Nanobody substitutions against an archaeal PIN domain protein

The starting design is a nanobody (VHH) of 114 residues, and it settles into no reliable position on its target, a PIN domain protein from Archaea. All structures and binding effects described here come from computation, and none is an experimental measurement.

Target sequence: MPSGNTKFLLDTYAWIEYFRGSSKGEIVNDLIDSEIIYTSIISIAELSDKYYRENLSEEWQDRYRFIVSESYIIQLSMEIAQRSGTRKWKLREENEDIGLADAMIIETAIQKKLTLVSGDPHFENLDNLLFLK

Starting nanobody: QVQLVESGGGLVQVGGSLRLSCVVSGSVSRLKQIGWYRQAPGKRREMVADIIGRSNINYAGSVKGRFTISRDNAKKTSYLQMNNVKPEDTGVYYCRLFEGRDYWGQGTQVTVSS

Structure prediction before any mutation:
Amino acid sequence: MPSGNTKFLLDTYAWIEYFRGSSKGEIVNDLIDSEIIYTSIISIAELSDKYYRENLSEEWQDRYRFIVSESYIIQLSMEIAQRSGTRKWKLREENEDIGLADAMIIETAIQKKLTLVSGDPHFENLDNLLFLK
Amino acid sequence: QVQLVESGGGLVQVGGSLRLSCVVSGSVSRLKQIGWYRQAPGKRREMVADIIGRSNINYAGSVKGRFTISRDNAKKTSYLQMNNVKPEDTGVYYCRLFEGRDYWGQGTQVTVSS
């Protein structure tokens, strides 16, 4: 049930800060407590890659179960996928370092009308962003 | 700072019941990931039961149907109800909270006697 007027998409950065227990992660913790939270399937892939590289596969299983329990997972639709390349190059007009995964997550937020939650400096000028400072 | 204190351990006869409590103090809003682990001498610490998020409750196969985990967020307390205990349930029981990092209690001894 929507209780407020805003729904949030946590990107990979936001989840990392939450699991790290940082001050930025406390903001994410508050959102998880009180708001409707979404997660892109792309962030699941990025997190699984990160934890495997870091030899933290057991920790990842716990964190994966948490993400699935506390958020709605958004799949990569054809509409998001086919527009993500254009999104990437548009974003690169301001920041040449933005990658395709970032663009897919941002396009997901746009198409689903979600407020993106991130502390990634590459995203600071995006519309409809809750920037983690 | 966050502290976890287990209580309720002790000696219990085979087939008996015991209720463990874990009281969490410090700056914690809710017990979002709270669980119970146990360790017998010479063995690795193993998960017994946990609650992950709003409603995801998991049990080790060896305790399923006999143990029940619960939590009371208002009291910042988790409970482990142990019914029909067996000798293999003997060990030190630890409470674990994940809140940005892991927090562990000091443990409470459970000894199942014949």
């Amino acid at each position: 049930m929507p209780s407020g007027n805003t729904k949030f998409l946590l990107d990979t950065y936001a989840w990392i800060e939450y699991f790290r227990g940082s001050s930025k992660g406390e903001i994410v913790n508050d959102l998880i407590d009180s708001e409707i939270i979404y997660t892109s399937i792309i962030s699941i892939a990025e997190l699984s890659d990160k934890y495997y590289r870091e030899n933290l596969s057991e920790e990842w299983q716990d964190r994966y179960r948490f993400i699935v329990s506390e958020s709605y997972i958004i799949q990569l639709s054809m509409e998001i996928a086919q527009r993500s390349g254009t999104r990437k190059w548009k974003l690169r007009e301001e920041n040449e370092d933005i990658g395709l995964a970032d663009a897919m997550i941002i396009e997901t937020a746009i198409q689903k009308k979600l407020t993106l939650v991130s502390g990634d400096p590459h995203f600071e000028n995006l519309d409809n962003l809750l920037f983690l400072k | 700072q966050v502290q976890l204190v287990e209580s309720g351990g002790g000696l219990v006869q085979v087939g008996g019941s015991l209720r463990l409590s874990c009281v969490v103090s410090g700056s914690v809003s809710r017990l979002k990931q709270i669980g119970w682990y146990r360790q017998a001498p010479g063995k690795r610490r193993e998960m017994v039961a946990d609650i992950i998020g709003r409603s995801n409750i998991n049990y080790a196969g060896s305790v399923k149907g006999r143990f029940t985990i619960s939590r009371d967020n208002a009291k910042k307390t988790s409970y482990l109800q142990m019914n029909n205990v067996k000798p293999e349930d003997t060990g030190v029981y630890y409470c674990r909270l994940f809140e940005g990092r892991d927090y562990w209690g000091q443990g409470t001894q459970v000894t199942v006697s014949s």

Residues are numbered sequentially along each chain, not by an antibody scheme. Every substitution is made in the nanobody's current lead and judged against it.

What does R30P do in CDR1? It is predicted to weaken binding. Proline removes a positive charge and restricts the backbone, but neither version docks convincingly, so contacts cannot explain the loss.

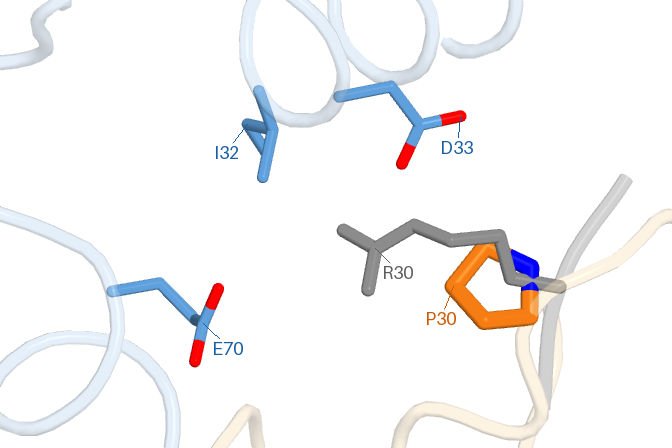
R30P is shown near target Ile32, Asp33 and Glu70, with the old side chain gray, the new one orange and target residues blue. The close-ups each come from a single predicted structure, whose polar contacts are dashed; some don't hold up in repeat predictions, and the text doesn't count them.

How does G53L fare in CDR2? It underperforms in silico. Leucine adds bulk where there was no side chain, and the placement stays uncertain.

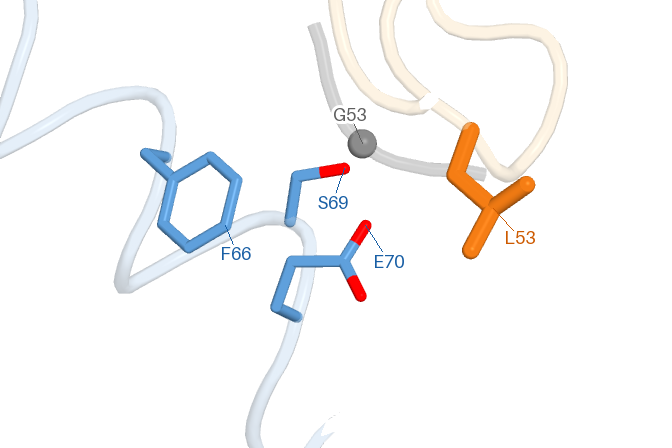
G53L is shown with target Phe66, Ser69 and Glu70.

What about G53P at the same position? It is predicted to be deleterious, again without a dependable binding mode. Both replacements restrict backbone shapes open to glycine, which this loop may need.

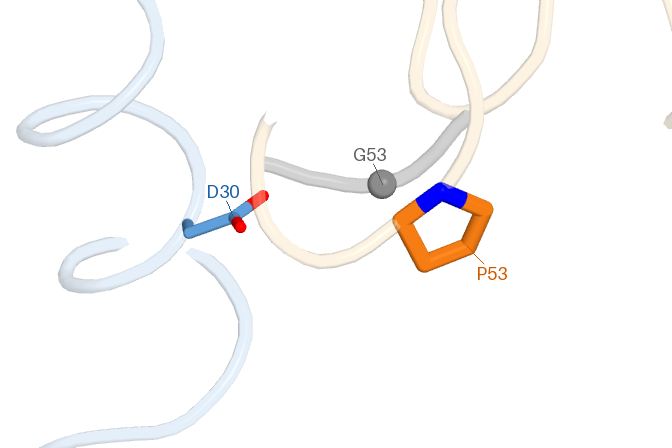
G53P is shown with target Asp30, the old binder overlaid on the new pose.

What follows from K32N in CDR1? The design is expected to be a weaker binder. A long, charged side chain becomes short and neutral, but there is no trustworthy interface to show why that matters.

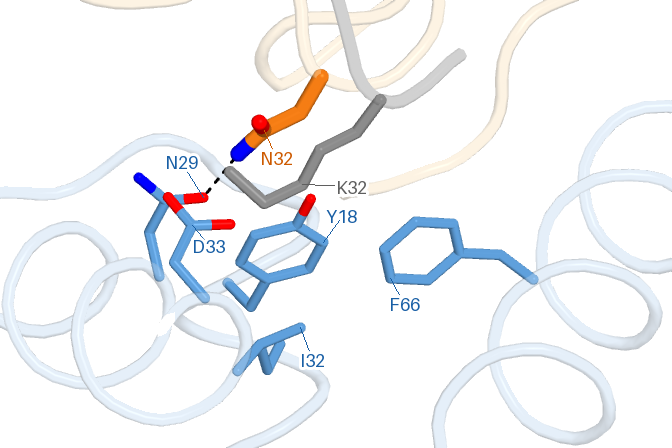
K32N is shown with target Tyr18, Asn29, Ile32, Asp33 and Phe66.

How does G100L in CDR3 compare? It is predicted to strengthen binding and becomes the current lead. The nanobody now docks in a defined way, with Leu100 against target Tyr18, Gly21, Glu26 and Asn29 and a backbone-to-backbone hydrogen bond to Gly21. Leucine probably anchors CDR3 by burying nonpolar surface where the target's helices meet the Gly21 loop.

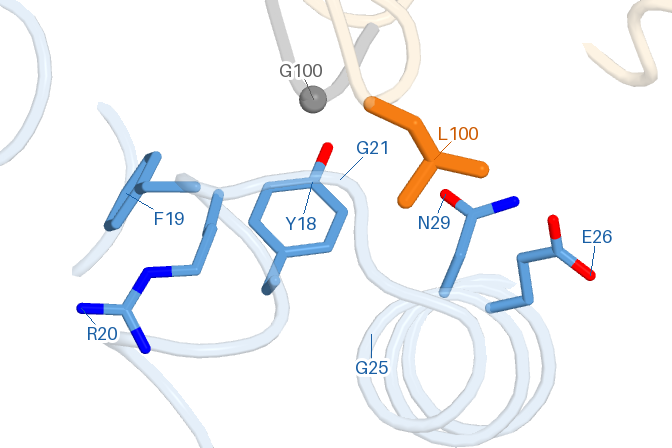
G100L is shown with target Tyr18, Phe19, Arg20, Gly21, Gly25, Glu26 and Asn29.

What happens next door with R101G? It is predicted to be neutral and is not kept. Arg101 only grazes target Gly21, and glycine only grazes Phe19, so the side chain seems to contribute little. Elsewhere, hydrogen bonds to target Asn29, Arg65 and Ser69 disappear while binder Phe98 gains contact with Arg63.

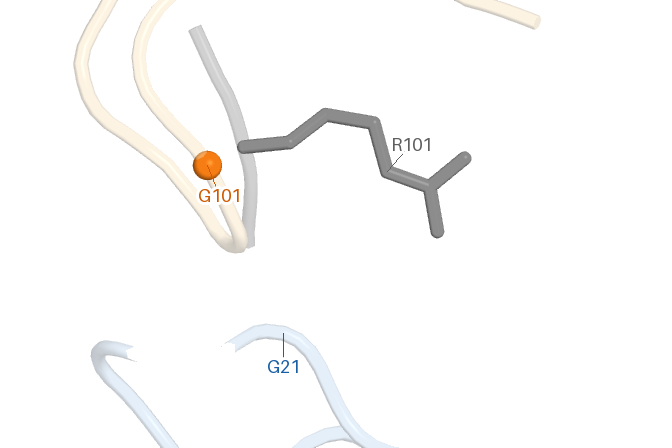
R101G is shown with target Gly21.

What is the effect of R96Y in CDR3? It is computed to be unfavorable. Arg96 forms a salt bridge with target Asp62, whereas tyrosine finds no lasting partner. The lost charge pair is the likely cause, although hydrogen bonds from CDR2 also shift.

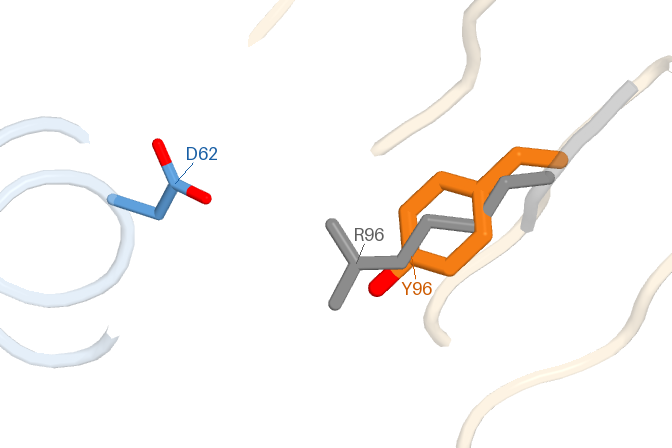
R96Y is shown with target Asp62.

How does F98I in CDR3 perform? Predicted binding is about the same, and Phe98 stays. The ring rests against target Tyr18 and Phe19, while isoleucine meets Asp62 instead. Binder Ile52 also reaches Ser69, and Arg54 loses backbone hydrogen bonds to Ser69 and Glu70. These exchanges may roughly cancel.

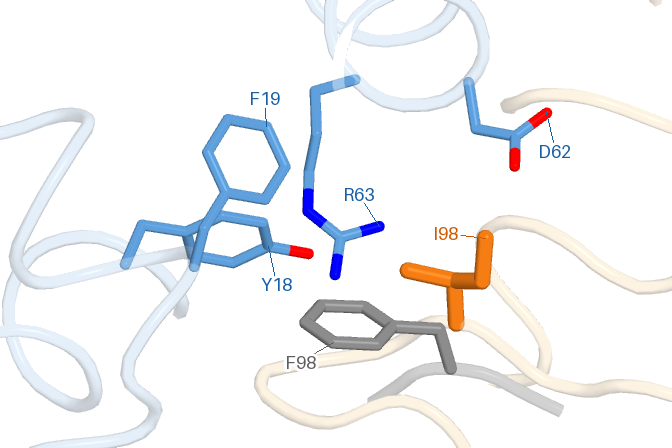
F98I is shown with target Tyr18, Phe19, Asp62 and Arg63.

What does Q33F do in CDR1? It outperforms the current lead in silico and is carried forward. Glutamine already lies against target Phe66, and phenylalanine keeps that contact while extending to Asp62. An aromatic ring plausibly covers this partly nonpolar helix face better than an amide. Binder Lys32 and Ile52 also gain contact with target Asp33 and Asp62, respectively.

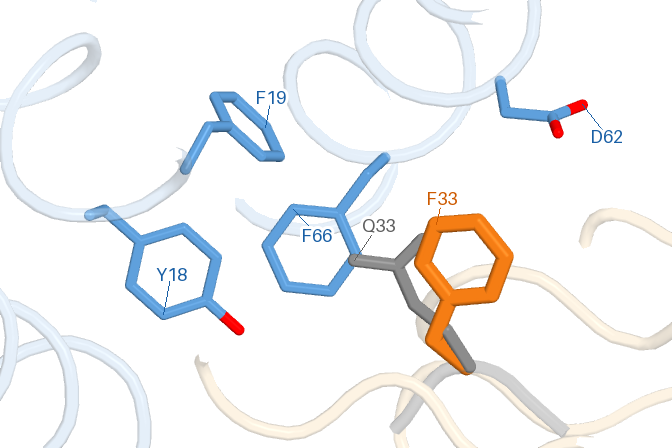
Q33F is shown with target Tyr18, Phe19, Asp62 and Phe66.

What comes of L100P in CDR3? The design is expected to be a much weaker binder. Leucine spans target Tyr18, Gly21, Gly25, Glu26 and Asn29, but proline reaches only Tyr18 and Phe19. Like the original glycine, it probably lacks the reach to fill this site, and its ring may also distort the loop.

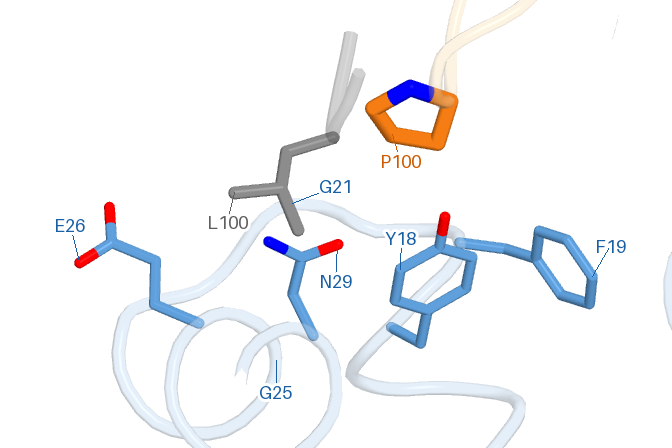
L100P is shown with target Tyr18, Phe19, Gly21, Gly25, Glu26 and Asn29.

How does G53V fare in CDR2? It is predicted to be strongly deleterious. Glycine skims target Phe66, Ser69 and Glu70, and valine adds no firm contact. The salt bridge from binder Arg30 to target Glu70 is also lost. Together with the leucine and proline results, this suggests that the position needs glycine's small size or flexibility.

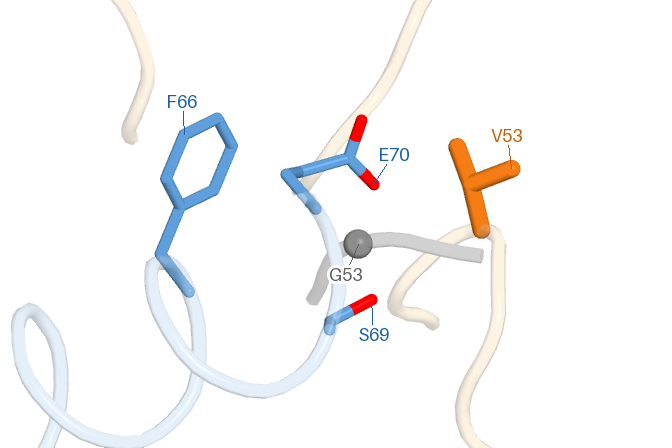
G53V is shown with target Phe66, Ser69 and Glu70.

What about the neighboring substitution I52Y? It is computed to be favorable, and this design becomes the current lead. Isoleucine touches target Asp62, Arg65 and Phe66, while tyrosine lies along Arg65 and Ser69. A flat ring with a polar tip may suit these polar neighbors better. Binder Phe33 gains contact with Arg65 and Phe98 with Asp62, while Lys32 shifts from Asn29 and Asp33 toward Glu70 and Arg30 loses a salt bridge to Asp33. The benefit may therefore be spread across the loops.

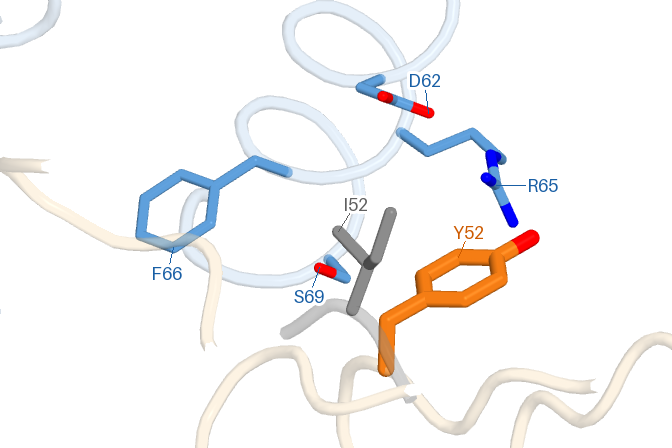
I52Y is shown with target Asp62, Arg65, Phe66 and Ser69.

What does R96T do in CDR3? It is predicted to weaken binding sharply. The salt bridge to target Asp62 is gone, and the nanobody no longer has a reliable placement. Neither threonine nor tyrosine supplies a positive charge, which points to this pairing as an anchor.

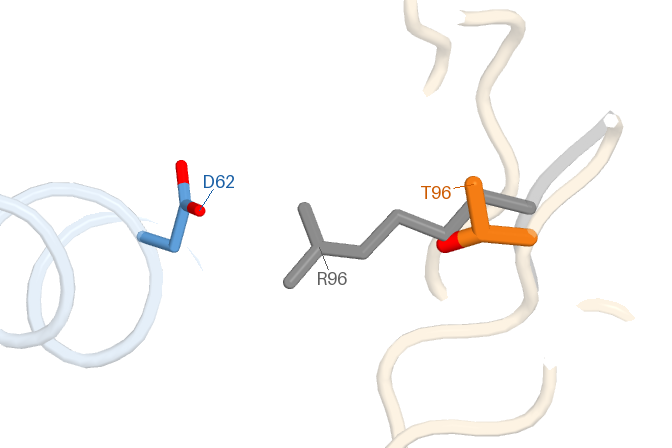
R96T is shown with target Asp62.

How does E99Q in CDR3 compare? It is predicted to be beneficial and is carried forward. Glutamate only brushes target Tyr18, Phe19 and Phe66, whereas glutamine settles against Phe66, and binder Leu100 picks up contact with Asn29. The two side chains are similar in size, so the likely advantage is that a neutral amide costs less to bury beside aromatic rings.

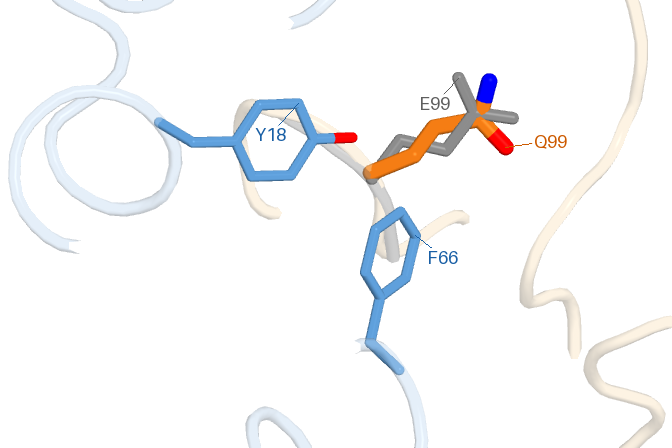
E99Q is shown with target Tyr18 and Phe66.

What is the effect of R101N in CDR3? It is predicted to be neutral, and Arg101 remains. In this lead, arginine lies against target Gly21, hydrogen bonds to its backbone and forms a salt bridge with Glu26. Asparagine makes only glancing contact with Arg20 and Gly21. The lost contacts do not explain the tie, though it agrees with the glycine result.

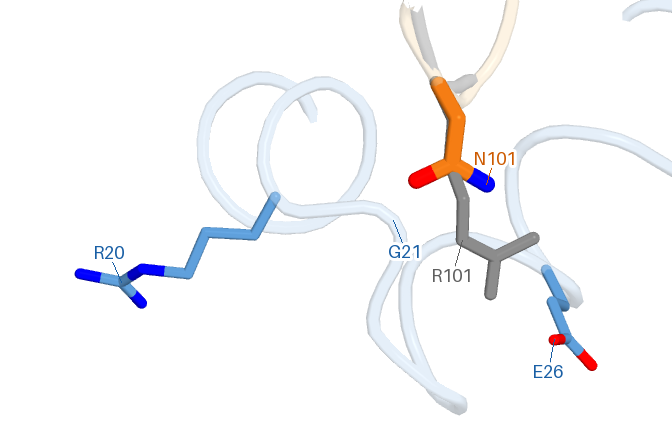
R101N is shown with target Arg20, Gly21 and Glu26.

How does F98M in CDR3 perform? It is computed to make little difference and is not adopted. Methionine keeps the ring's contacts with target Phe19 and Asp62 and trades Arg63 for Phe66. As with isoleucine, another sizable hydrophobic side chain seems to serve.

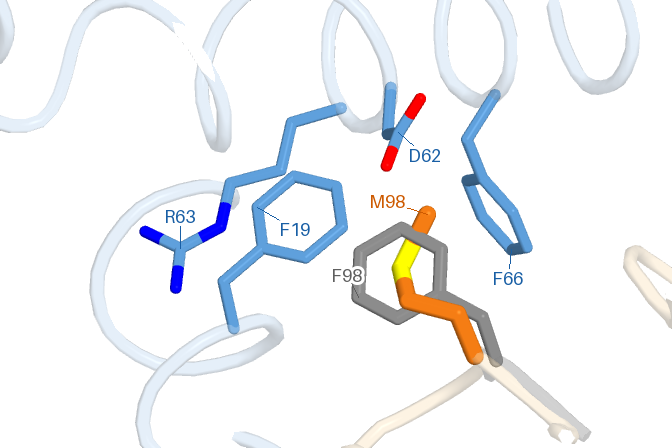
F98M is shown with target Phe19, Asp62, Arg63 and Phe66.

The best design overall combines Q33F, I52Y, E99Q and G100L. It is expected to be a far stronger binder than the start, and its interface is modelled with confidence.

Final nanobody: QVQLVESGGGLVQVGGSLRLSCVVSGSVSRLKFIGWYRQAPGKRREMVADIYGRSNINYAGSVKGRFTISRDNAKKTSYLQMNNVKPEDTGVYYCRLFQLRDYWGQGTQVTVSS

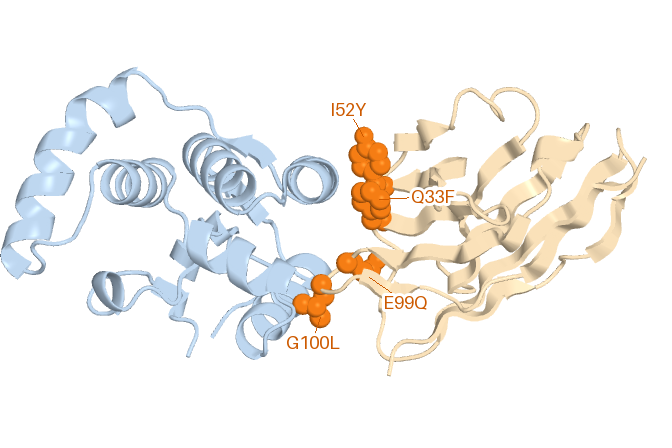
The final complex shows the target in pale blue and the binder in pale orange, with side chains that differ from the start as orange spheres.

For this target, the predictions favor nonpolar packing supported by well-placed charges. Binder Leu100 supplies a hydrophobic side chain long enough to reach from target Tyr18 to Asn29, and Arg96 supplies a positive partner for Asp62. Along the target helix running from Asp62 to Glu70, the predictions favor aromatic rings at binder positions 33 and 52 and neutral glutamine at 99. In the final model, binder Arg30, Lys32 and Asp50 add salt bridges to target Glu70, Asp33 and Arg65, respectively.

Binder position 98 accepts phenylalanine, isoleucine or methionine, and 101 tolerates glycine or asparagine. The predictions argue against replacing Gly53, removing the charge at 96, leaving an acid at 99 or placing proline at 100. With less structural support, they also favor keeping Arg30 and Lys32.